Shaping a minibinder against a MarR family regulator

The starting design is a 76-residue minibinder that lays three helices against its target, a MarR family transcriptional regulator from Pseudomonadota. All structures and binding effects described here are computer predictions, not measurements.

Target sequence: MLVSYVVLGNNAVTNRYIEKVYGMPVHAWSTLFAISMFPGIRAKEIKQLFPRPQNTISRAASLLDARGLIRQETSPTDAREKRLYITDKGAEILAEIRATSLERQEELFAPLDEAERETFFRLARKIADGPQLLTSRAMDPAGAETRERRDASA

Starting binder: GDGDDGDEEEYNRMLFAISMSLLESIEDNYEAGKISKKTRDFFKRKVRKSISNGEKDVSVAASIFSDFLKAVEAAQ

Structure prediction before any mutation:
Amino acid sequence: MLVSYVVLGNNAVTNRYIEKVYGMPVHAWSTLFAISMFPGIRAKEIKQLFPRPQNTISRAASLLDARGLIRQETSPTDAREKRLYITDKGAEILAEIRATSLERQEELFAPLDEAERETFFRLARKIADGPQLLTSRAMDPAGAETRERRDASA
Amino acid sequence: GDGDDGDEEEYNRMLFAISMSLLESIEDNYEAGKISKKTRDFFKRKVRKSISNGEKDVSVAASIFSDFLKAVEAAQ
């Protein structure tokens, strides 16, 4: 509950800022970021990282290309798939957003002193490193299906 | 019950969150000097390979993230 409020609240603030100031909804921003991380990535591969309808990523790539933030090349080994590369202008915009995001992080954690921040991140990491973060015995859909089949046969 | 699209959308949101957080963490730690270029490139390659194999399993992305966090700690 409270952890979700912190994460979702910060995400709403940052995503709104990027959209209002740079005209990039989250799928365009995530597309630009993925291209910067993986030069030559294809739109279908971005969808596997950031699952969205195929036309959403294609529209994002078209928007970024039209603004000169990326360029597209025909693959020398597969002419049917275009490979995506960040431009110098795209890298500048990305660097601006990341610098503003760093400033936002300092603002977000300003209520915590250094020892409190250290404790907060250590505890968060302890939860994040455990298998229980992304798997659950209590909330396993397979377990729920087994219970339903067992109850139905009773 | 609930719509079938609800389950797919929940998995998609989870994979997005893990993948986005992992990639940001890789770059943030590299830019902060907390990991070497070799470590950054190794984990970026693991993510890239997972994509190339068509892997959509959230547990695979989470495993890469967990290994990365351990590597950051070890680089202390």
């Amino acid at each position: 509950m409270l952890v979700s409020y912190v994460v979702l609240g910060n995400n709403a603030v940052t995503n709104r800022y990027i959209e209002k100031v740079y005209g990039m909804p989250v799928h365009a921003w995530s597309t630009l970021f993925a291209i910067s991380m993986f030069p030559g990535i294809r739109a279908k591969e971005i969808k596997q990282l950031f699952p969205r309808p195929q036309n959403t990523i294609s529209r994002a790539a078209s928007l970024l290309d039209a603004r000169g933030l990326i360029r597209q090349e025909t693959s020398p080994t597969d002419a049917r798939e275009k490979r995506l590369y960040i431009t110098d202008k795209g890298a500048e915009i990305l660097a601006e957003i990341r610098a503003t995001s760093l400033e936002r992080q300092e603002e977000l954690f300003a209520p915590l002193d250094e020892a409190e921040r250290e404790t907060f991140f250590r505890l968060a990491r302890k939860i994040a490193d455990g298998p229980q973060l992304l798997t659950s015995r209590a909330m396993d859909p397979a377990g729920a299906e087994t219970r339903e089949r067992r109850d139905a046969s009773a | 019950g609930d719509g079938d699209d609800g389950d797919e959308e929940e998995y998609n949101r989870m994979l997005f969150a893990i993948s986005m957080s992992l990639l940001e963490s890789i770059e943030d730690n590299y830019e902060a000097g907390k990991i070497s270029k070799k470590t950054r490139d190794f984990f970026k390659r693991k993510v890239r390979k997972s994509i190339s194999n068509g892997e959509k399993d959230v547990s695979v992305a989470a495993s890469i993230f967990s290994d990365f966090l351990k590597a950051v700690e070890a680089a202390q």

The binder's first helix sets Phe16, Met20 and Leu23 against a hydrophobic patch that includes target Trp29, Phe33, Met37, Phe38 and Phe50. Its second helix meets target Phe38, Glu45 and Leu49, and its third lies near target Asp129 and Leu134. Every replacement below is in the binder, and each variant is built from and compared with the running best.

What happens on changing methionine 20 to leucine and lysine 49 to arginine?

Result: Predicted affinity is higher, and both replacements enter the running best. Leu20 keeps methionine's contacts with target Trp29, Phe33 and Phe50 and adds target Ser30, while binder Ser66 gains a hydrogen bond to target Asp129. Position 49 makes no lasting contact either way. The less flexible leucine may suit this aromatic patch, though its effect is not isolated.

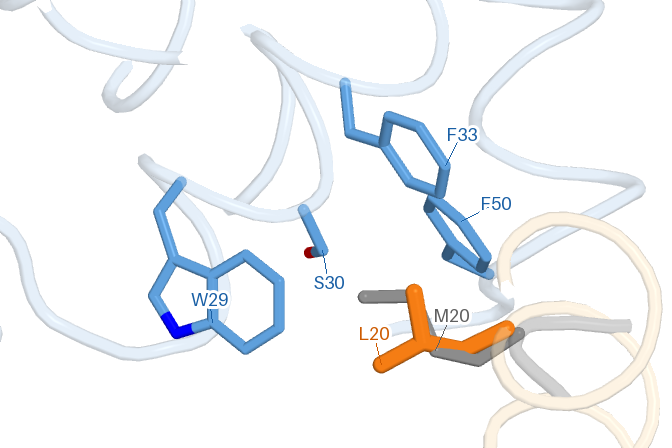
Methionine 20 to leucine, with the old side chain gray, the new one orange, and target Trp29, Ser30, Phe33 and Phe50 blue. Here and below, any dashes link polar atoms that lie close in one sampled model; only those that persist from model to model count as bonds in the text.

How does the binder respond to phenylalanine 16 to serine with arginine 48 to glutamine?

Result: Predicted binding is much weaker, and the variant is dropped. Phe16 spans target Val26, Ser30 and Phe50, whereas serine reaches only the last. Gln48 stays against target Phe38 but loses the salt bridge to target Glu45, and binder Leu69 leaves target Arg125. Removing the large ring plausibly uncovers hydrophobic surface, although either replacement could contribute.

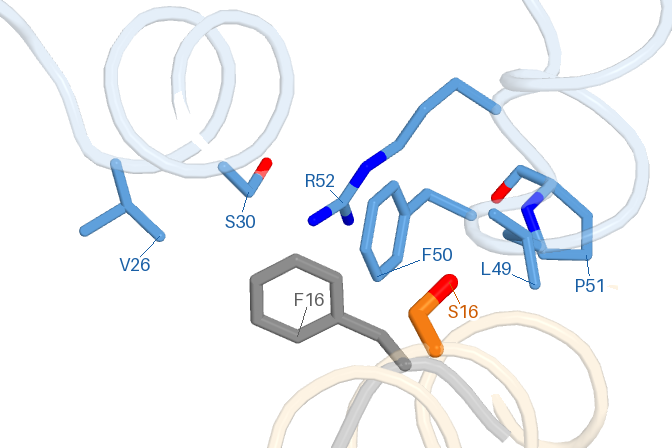
Phenylalanine 16 to serine, beside target Val26, Ser30 and Phe50.

What comes of glutamate 31 to alanine and valine 47 to alanine?

Result: The variant is inferior by the score and is set aside. Ala31 gives up a salt bridge to target Arg98, and Ala47 only grazes target Phe38, where valine rests firmly. The cost may come from the lost charge pair, the thinner cover over the ring, or both.

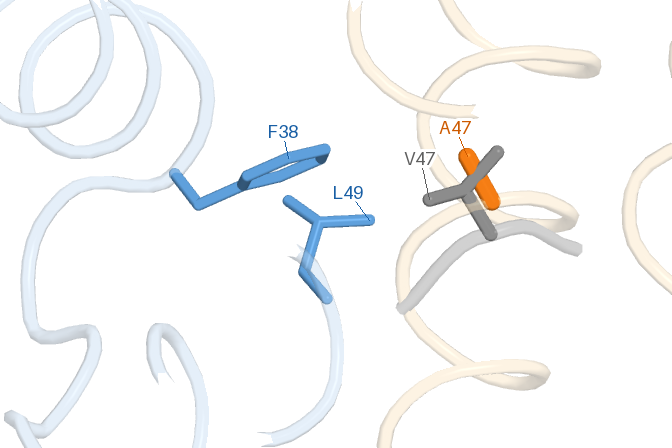
Valine 47 to alanine, near target Phe38 and Leu49.

How about valine 58 to isoleucine with leucine 69 to arginine?

Result: Predicted affinity is far lower, so the running best stands. Ile58 sits more fully against target Leu134, and Arg69 retains contact with target Arg125 while adding a salt bridge to target Asp129. Binder Leu20 loses target Ser30, but the contacts hardly explain so large a drop. One possibility is that placing two arginines together outweighs the new bridge.

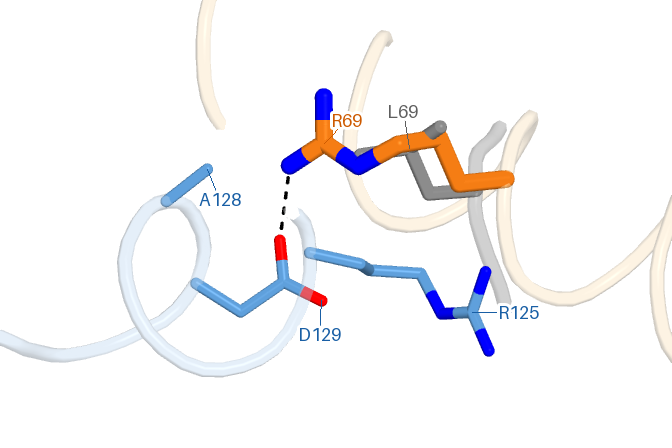
Leucine 69 to arginine, with target Arg125, Ala128 and Asp129.

What follows from isoleucine 51 to valine and valine 58 to leucine?

Result: Predicted binding is about the same, and neither is kept. The shorter Val51 loses target Glu45 but still meets target Gln48 and Leu49, which may be enough. Leu58, like valine, only brushes target Leu134.

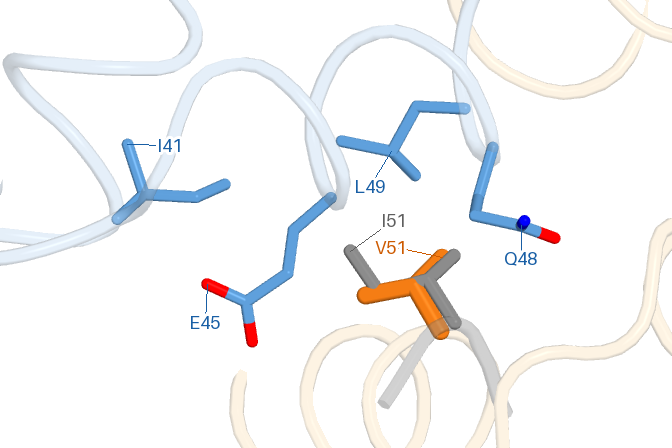
Isoleucine 51 to valine, among target Ile41, Glu45, Gln48 and Leu49.

Where do arginine 13 to glutamate and lysine 44 to leucine lead?

Result: Predicted binding is stronger, making this the running best. Glu13 lightly touches target Arg52, where arginine had no steady partner, so the reversed charge may help. Leu44 still lies against target Met37 and Phe38 but cannot make lysine's hydrogen bond to the Met37 backbone. Elsewhere, binder Glu27 gains target Arg98 and binder Leu23 loses target Met37. Neither replacement can be credited alone.

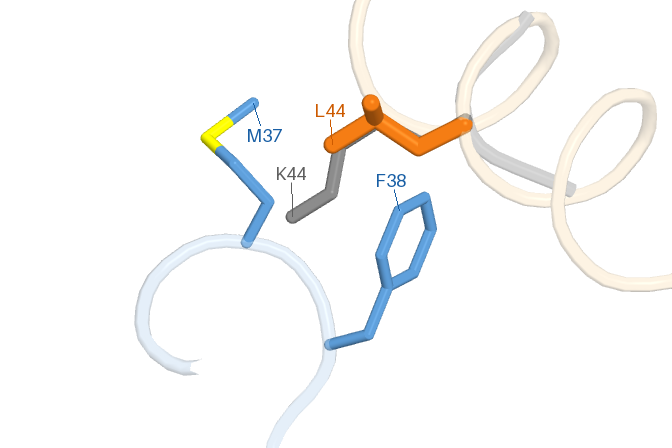
Lysine 44 to leucine, beside target Met37 and Phe38.

What is the effect of arginine 48 to histidine with lysine 70 to phenylalanine?

Result: Predicted affinity is lower, and both are discarded. His48 keeps target Phe38, loses target Ile41, and meets target Glu45 through a hydrogen bond in place of a salt bridge. Phe70 loses lysine's faint contacts with target Arg125 and Asp129. Shorter reach at 48 or a hydrophobic ring with no target partner at 70 could be responsible.

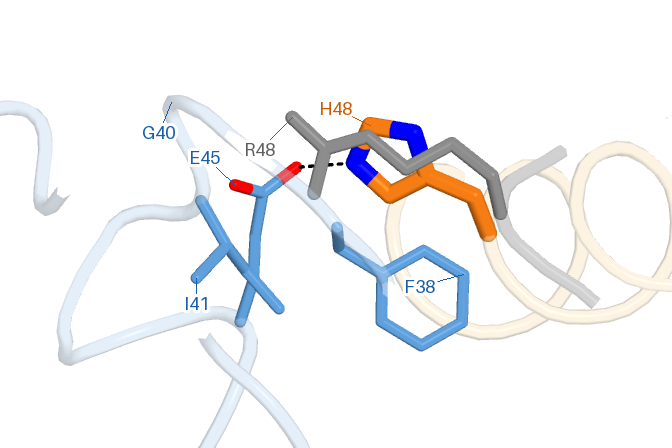
Arginine 48 to histidine, near target Phe38, Ile41 and Glu45.

How do glutamate 27 to glutamine and alanine 62 to serine fare?

Result: The variant is about level by the score and is not adopted. Gln27 touches the same target residues, Phe33, Met37 and Arg98, suggesting that shape matters more here than charge. Position 62 still skims target Leu134, and binder Leu23 picks up target Leu49.

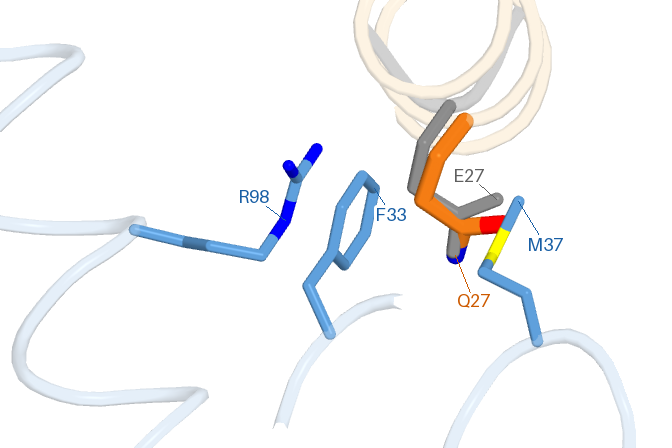
Glutamate 27 to glutamine, with target Phe33, Met37 and Arg98.

What if the replacements are glutamate 13 to methionine and methionine 14 to leucine?

Result: Predicted affinity is essentially unchanged, and the running best stays. Met13 loses the light touch on target Arg52, while position 14 remains at the fringe of target Leu134. Such marginal contacts seem to count for little in this design.

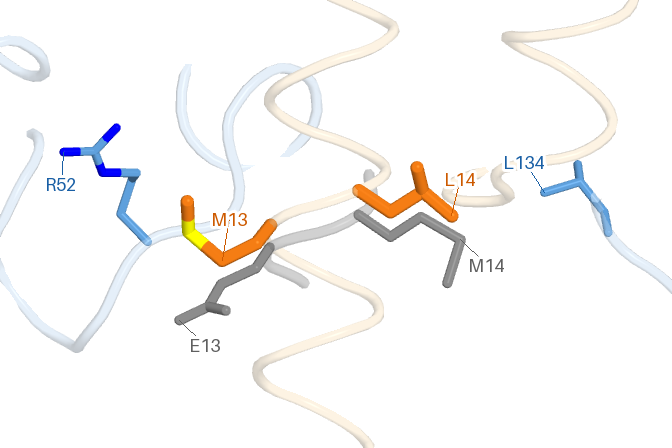
Glutamate 13 to methionine and methionine 14 to leucine, with target Arg52 and Leu134.

What does glutamate 27 to glutamine do alongside leucine 44 to lysine?

Result: Predicted binding hardly moves, so neither is carried forward. Gln27 again preserves glutamate's contacts. Lys44 recovers the hydrogen bond to the backbone of target Met37, and binder Leu23 regains that residue too. Lysine's long hydrocarbon stem apparently covers target Met37 and Phe38 much as leucine does.

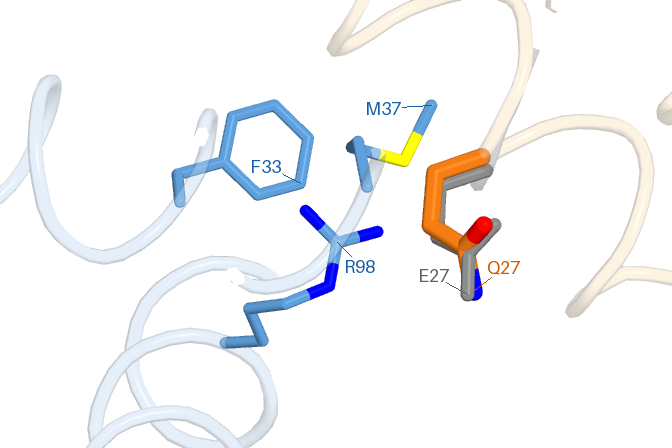
Glutamate 27 to glutamine, beside target Phe33, Met37 and Arg98.

And what about leucine 44 to lysine with lysine 56 to methionine?

Result: This variant is superior by the score and becomes the running best. Lys44 restores its hydrogen bond to target Met37. In a binder loop, Met56 settles against target Gln48, where lysine only brushed that residue and target Pro51. Binder Leu23 and Ile51 gain target Met37 and Ile41 respectively, and binder Glu73 forms a salt bridge with target Arg125, while binder Glu27 loses target Arg98. Since Lys44 brought no gain in the previous pairing, Met56 may matter more, but it is not tested alone.

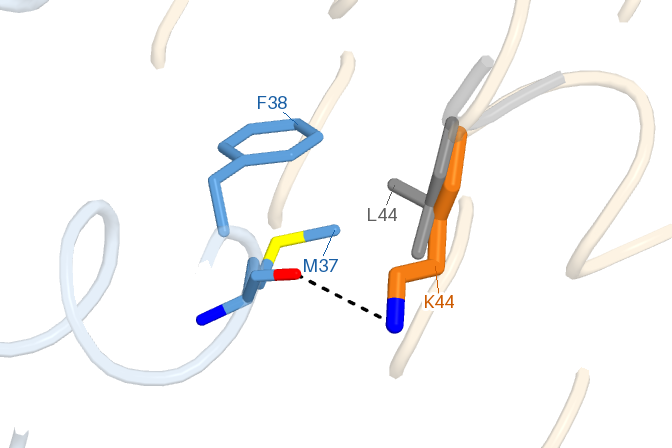
Leucine 44 to lysine, next to target Met37 and Phe38.

How does the design take leucine 23 to tyrosine and leucine 69 to phenylalanine?

Result: It is far inferior by the score, and both are rejected. The variant cannot be placed reliably on the target, so its contacts are unknown. In the running best, Leu23 nestles among target Phe33, Met37 and Phe38, and Leu69 lies along target Arg125. Bulkier rings may not fit at one or both sites.

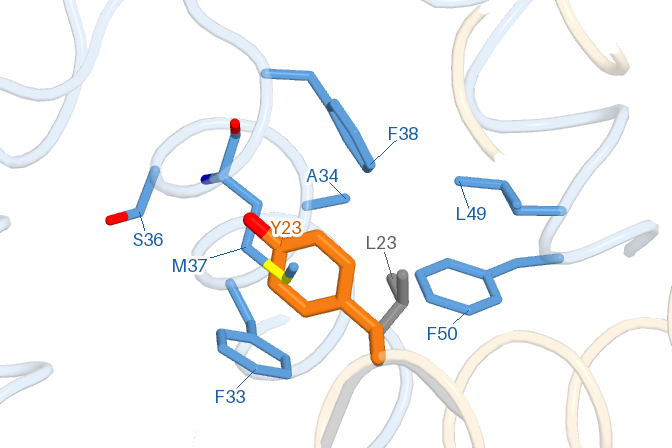
Leucine 23 to tyrosine, with the variant laid onto the earlier design's pose near target Phe33, Met37 and Phe38.

What happens with glutamate 13 to methionine and leucine 20 to alanine?

Result: Predicted binding is weaker, leaving the running best in place. Ala20 scarcely reaches target Phe50 and abandons target Trp29, Ser30 and Phe33, probably leaving a gap. Met13 was tolerated earlier, which points toward position 20. However, Glu13 now forms a salt bridge with target Arg52, and losing it may also count.

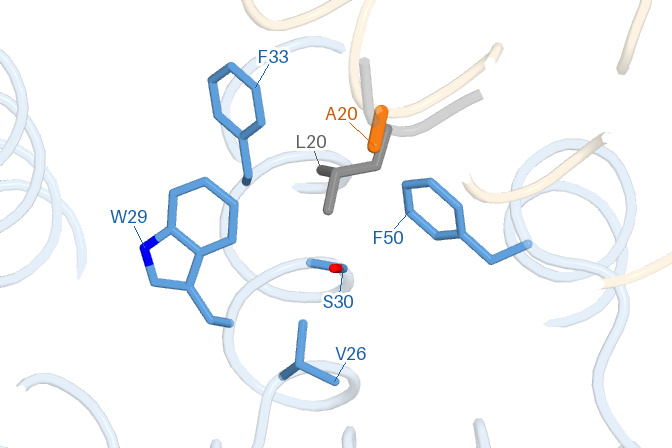
Leucine 20 to alanine, amid target Trp29, Ser30, Phe33 and Phe50.

What do glutamate 31 to asparagine and arginine 48 to methionine bring?

Result: Predicted affinity is similar, and neither is retained. Glu31 by now only grazes target Leu102, and Asn31 has no steady partner. Met48 keeps target Phe38 but loses target Ile41 and the bridge to target Glu45. Binder Ile51 also loses target Ile41, while binder Ser66 gains a hydrogen bond to target Asp129. The bridge appears dispensable when a long nonpolar chain covers the ring.

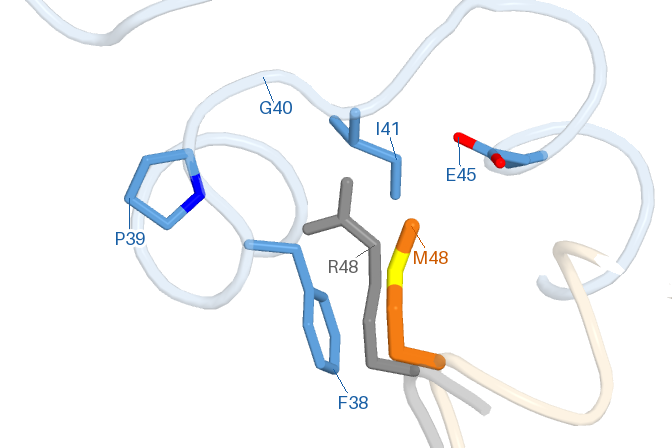
Arginine 48 to methionine, near target Phe38, Ile41 and Glu45.

How does glutamate 31 to valine combine with valine 58 to isoleucine?

Result: The variant roughly ties by the score, so the running best holds. Val31 makes no lasting contact, position 58 stays at the edge of target Leu134, and binder Ser66 again bonds to target Asp129. Tolerance of Ile58 here suggests that Arg69 was the main problem in their earlier pairing.

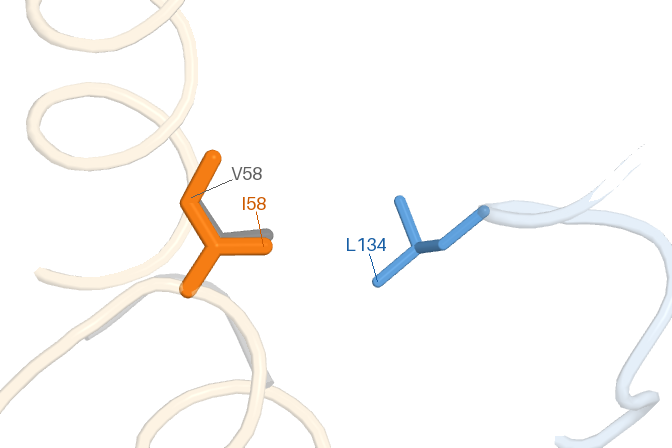
Valine 58 to isoleucine, beside target Leu134.

What comes of valine 47 to leucine with leucine 69 to valine?

Result: Predicted binding is comparable, and the pair is not kept. Leu47 still covers target Phe38 and Val69 still meets target Arg125, so both sites seem to accept another branched hydrophobic residue. Binder Ile51 loses target Ile41, and binder Ser52 loses a hydrogen bond to target Glu45, without evident net cost.

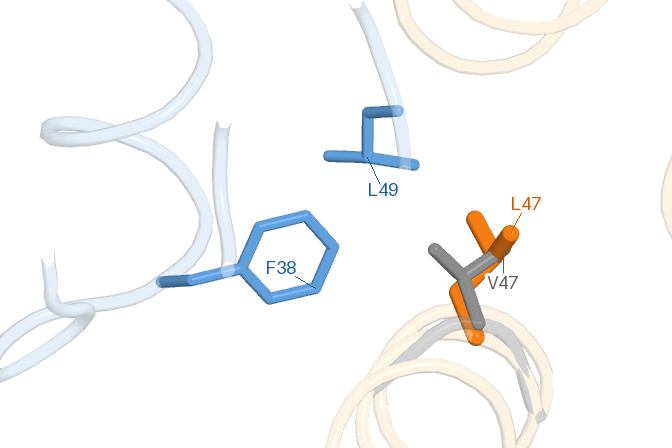
Valine 47 to leucine, with target Phe38 and Leu49.

Where do glutamate 9 to lysine and serine 19 to asparagine lead?

Result: Predicted affinity is little changed, and neither is adopted. Position 9 has no steady contact with either charge. Asn19 appears to do serine's job, touching target Leu49 and Phe50 and hydrogen bonding to the Leu49 backbone. Binder Leu23 gains target Leu49 and binder Met56 gains a backbone hydrogen bond to target Gln48, while binder Leu20 loses target Ser30.

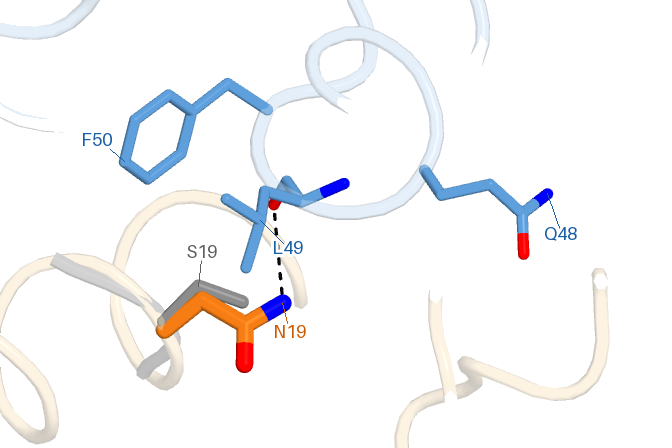
Serine 19 to asparagine, near target Gln48, Leu49 and Phe50.

The overall best design carries arginine 13 to glutamate, methionine 20 to leucine, lysine 49 to arginine and lysine 56 to methionine, with position 44 back at lysine. Its predicted binding is far stronger than the starting design's, and its interface is modelled with confidence.

Final binder: GDGDDGDEEEYNEMLFAISLSLLESIEDNYEAGKISKKTRDFFKRKVRRSISNGEMDVSVAASIFSDFLKAVEAAQ

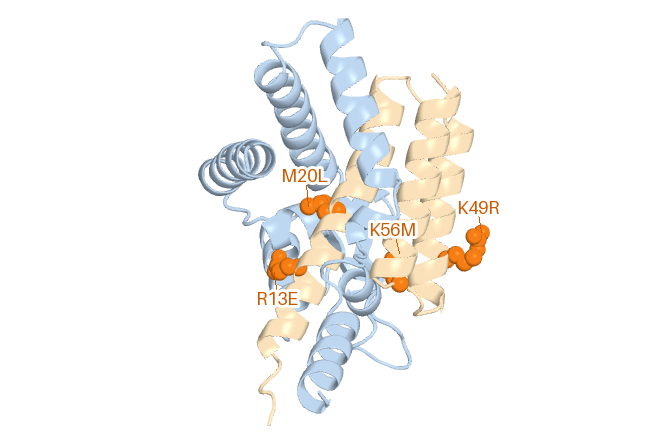
The whole final complex, with the target pale blue, the binder pale orange, and side chains that differ from the start as orange spheres.

The predictions favor a binder that covers this target's aromatic patch with well-sized hydrophobic side chains: phenylalanine at 16, leucine at 20 and 23, and valine or leucine at 47. Around that core, they favor serine or asparagine at 19 to bond with the target backbone, lysine or leucine at 44, a long arginine or methionine at 48, and branched aliphatic residues at 51 and 69. Methionine at 56 and glutamate at 13 accompany gains, while binder positions 9, 14, 27, 58 and 62 appear tolerant of the replacements tried.

Because replacements come in pairs, the cautions are inferences too. The predictions disfavor variants that shrink binder positions 16, 20 or 47, introduce rings at 23, 48, 69 or 70, or put arginine at 69 beside target Arg125. On the whole, they reward keeping the hydrophobic fit more consistently than adding a salt bridge.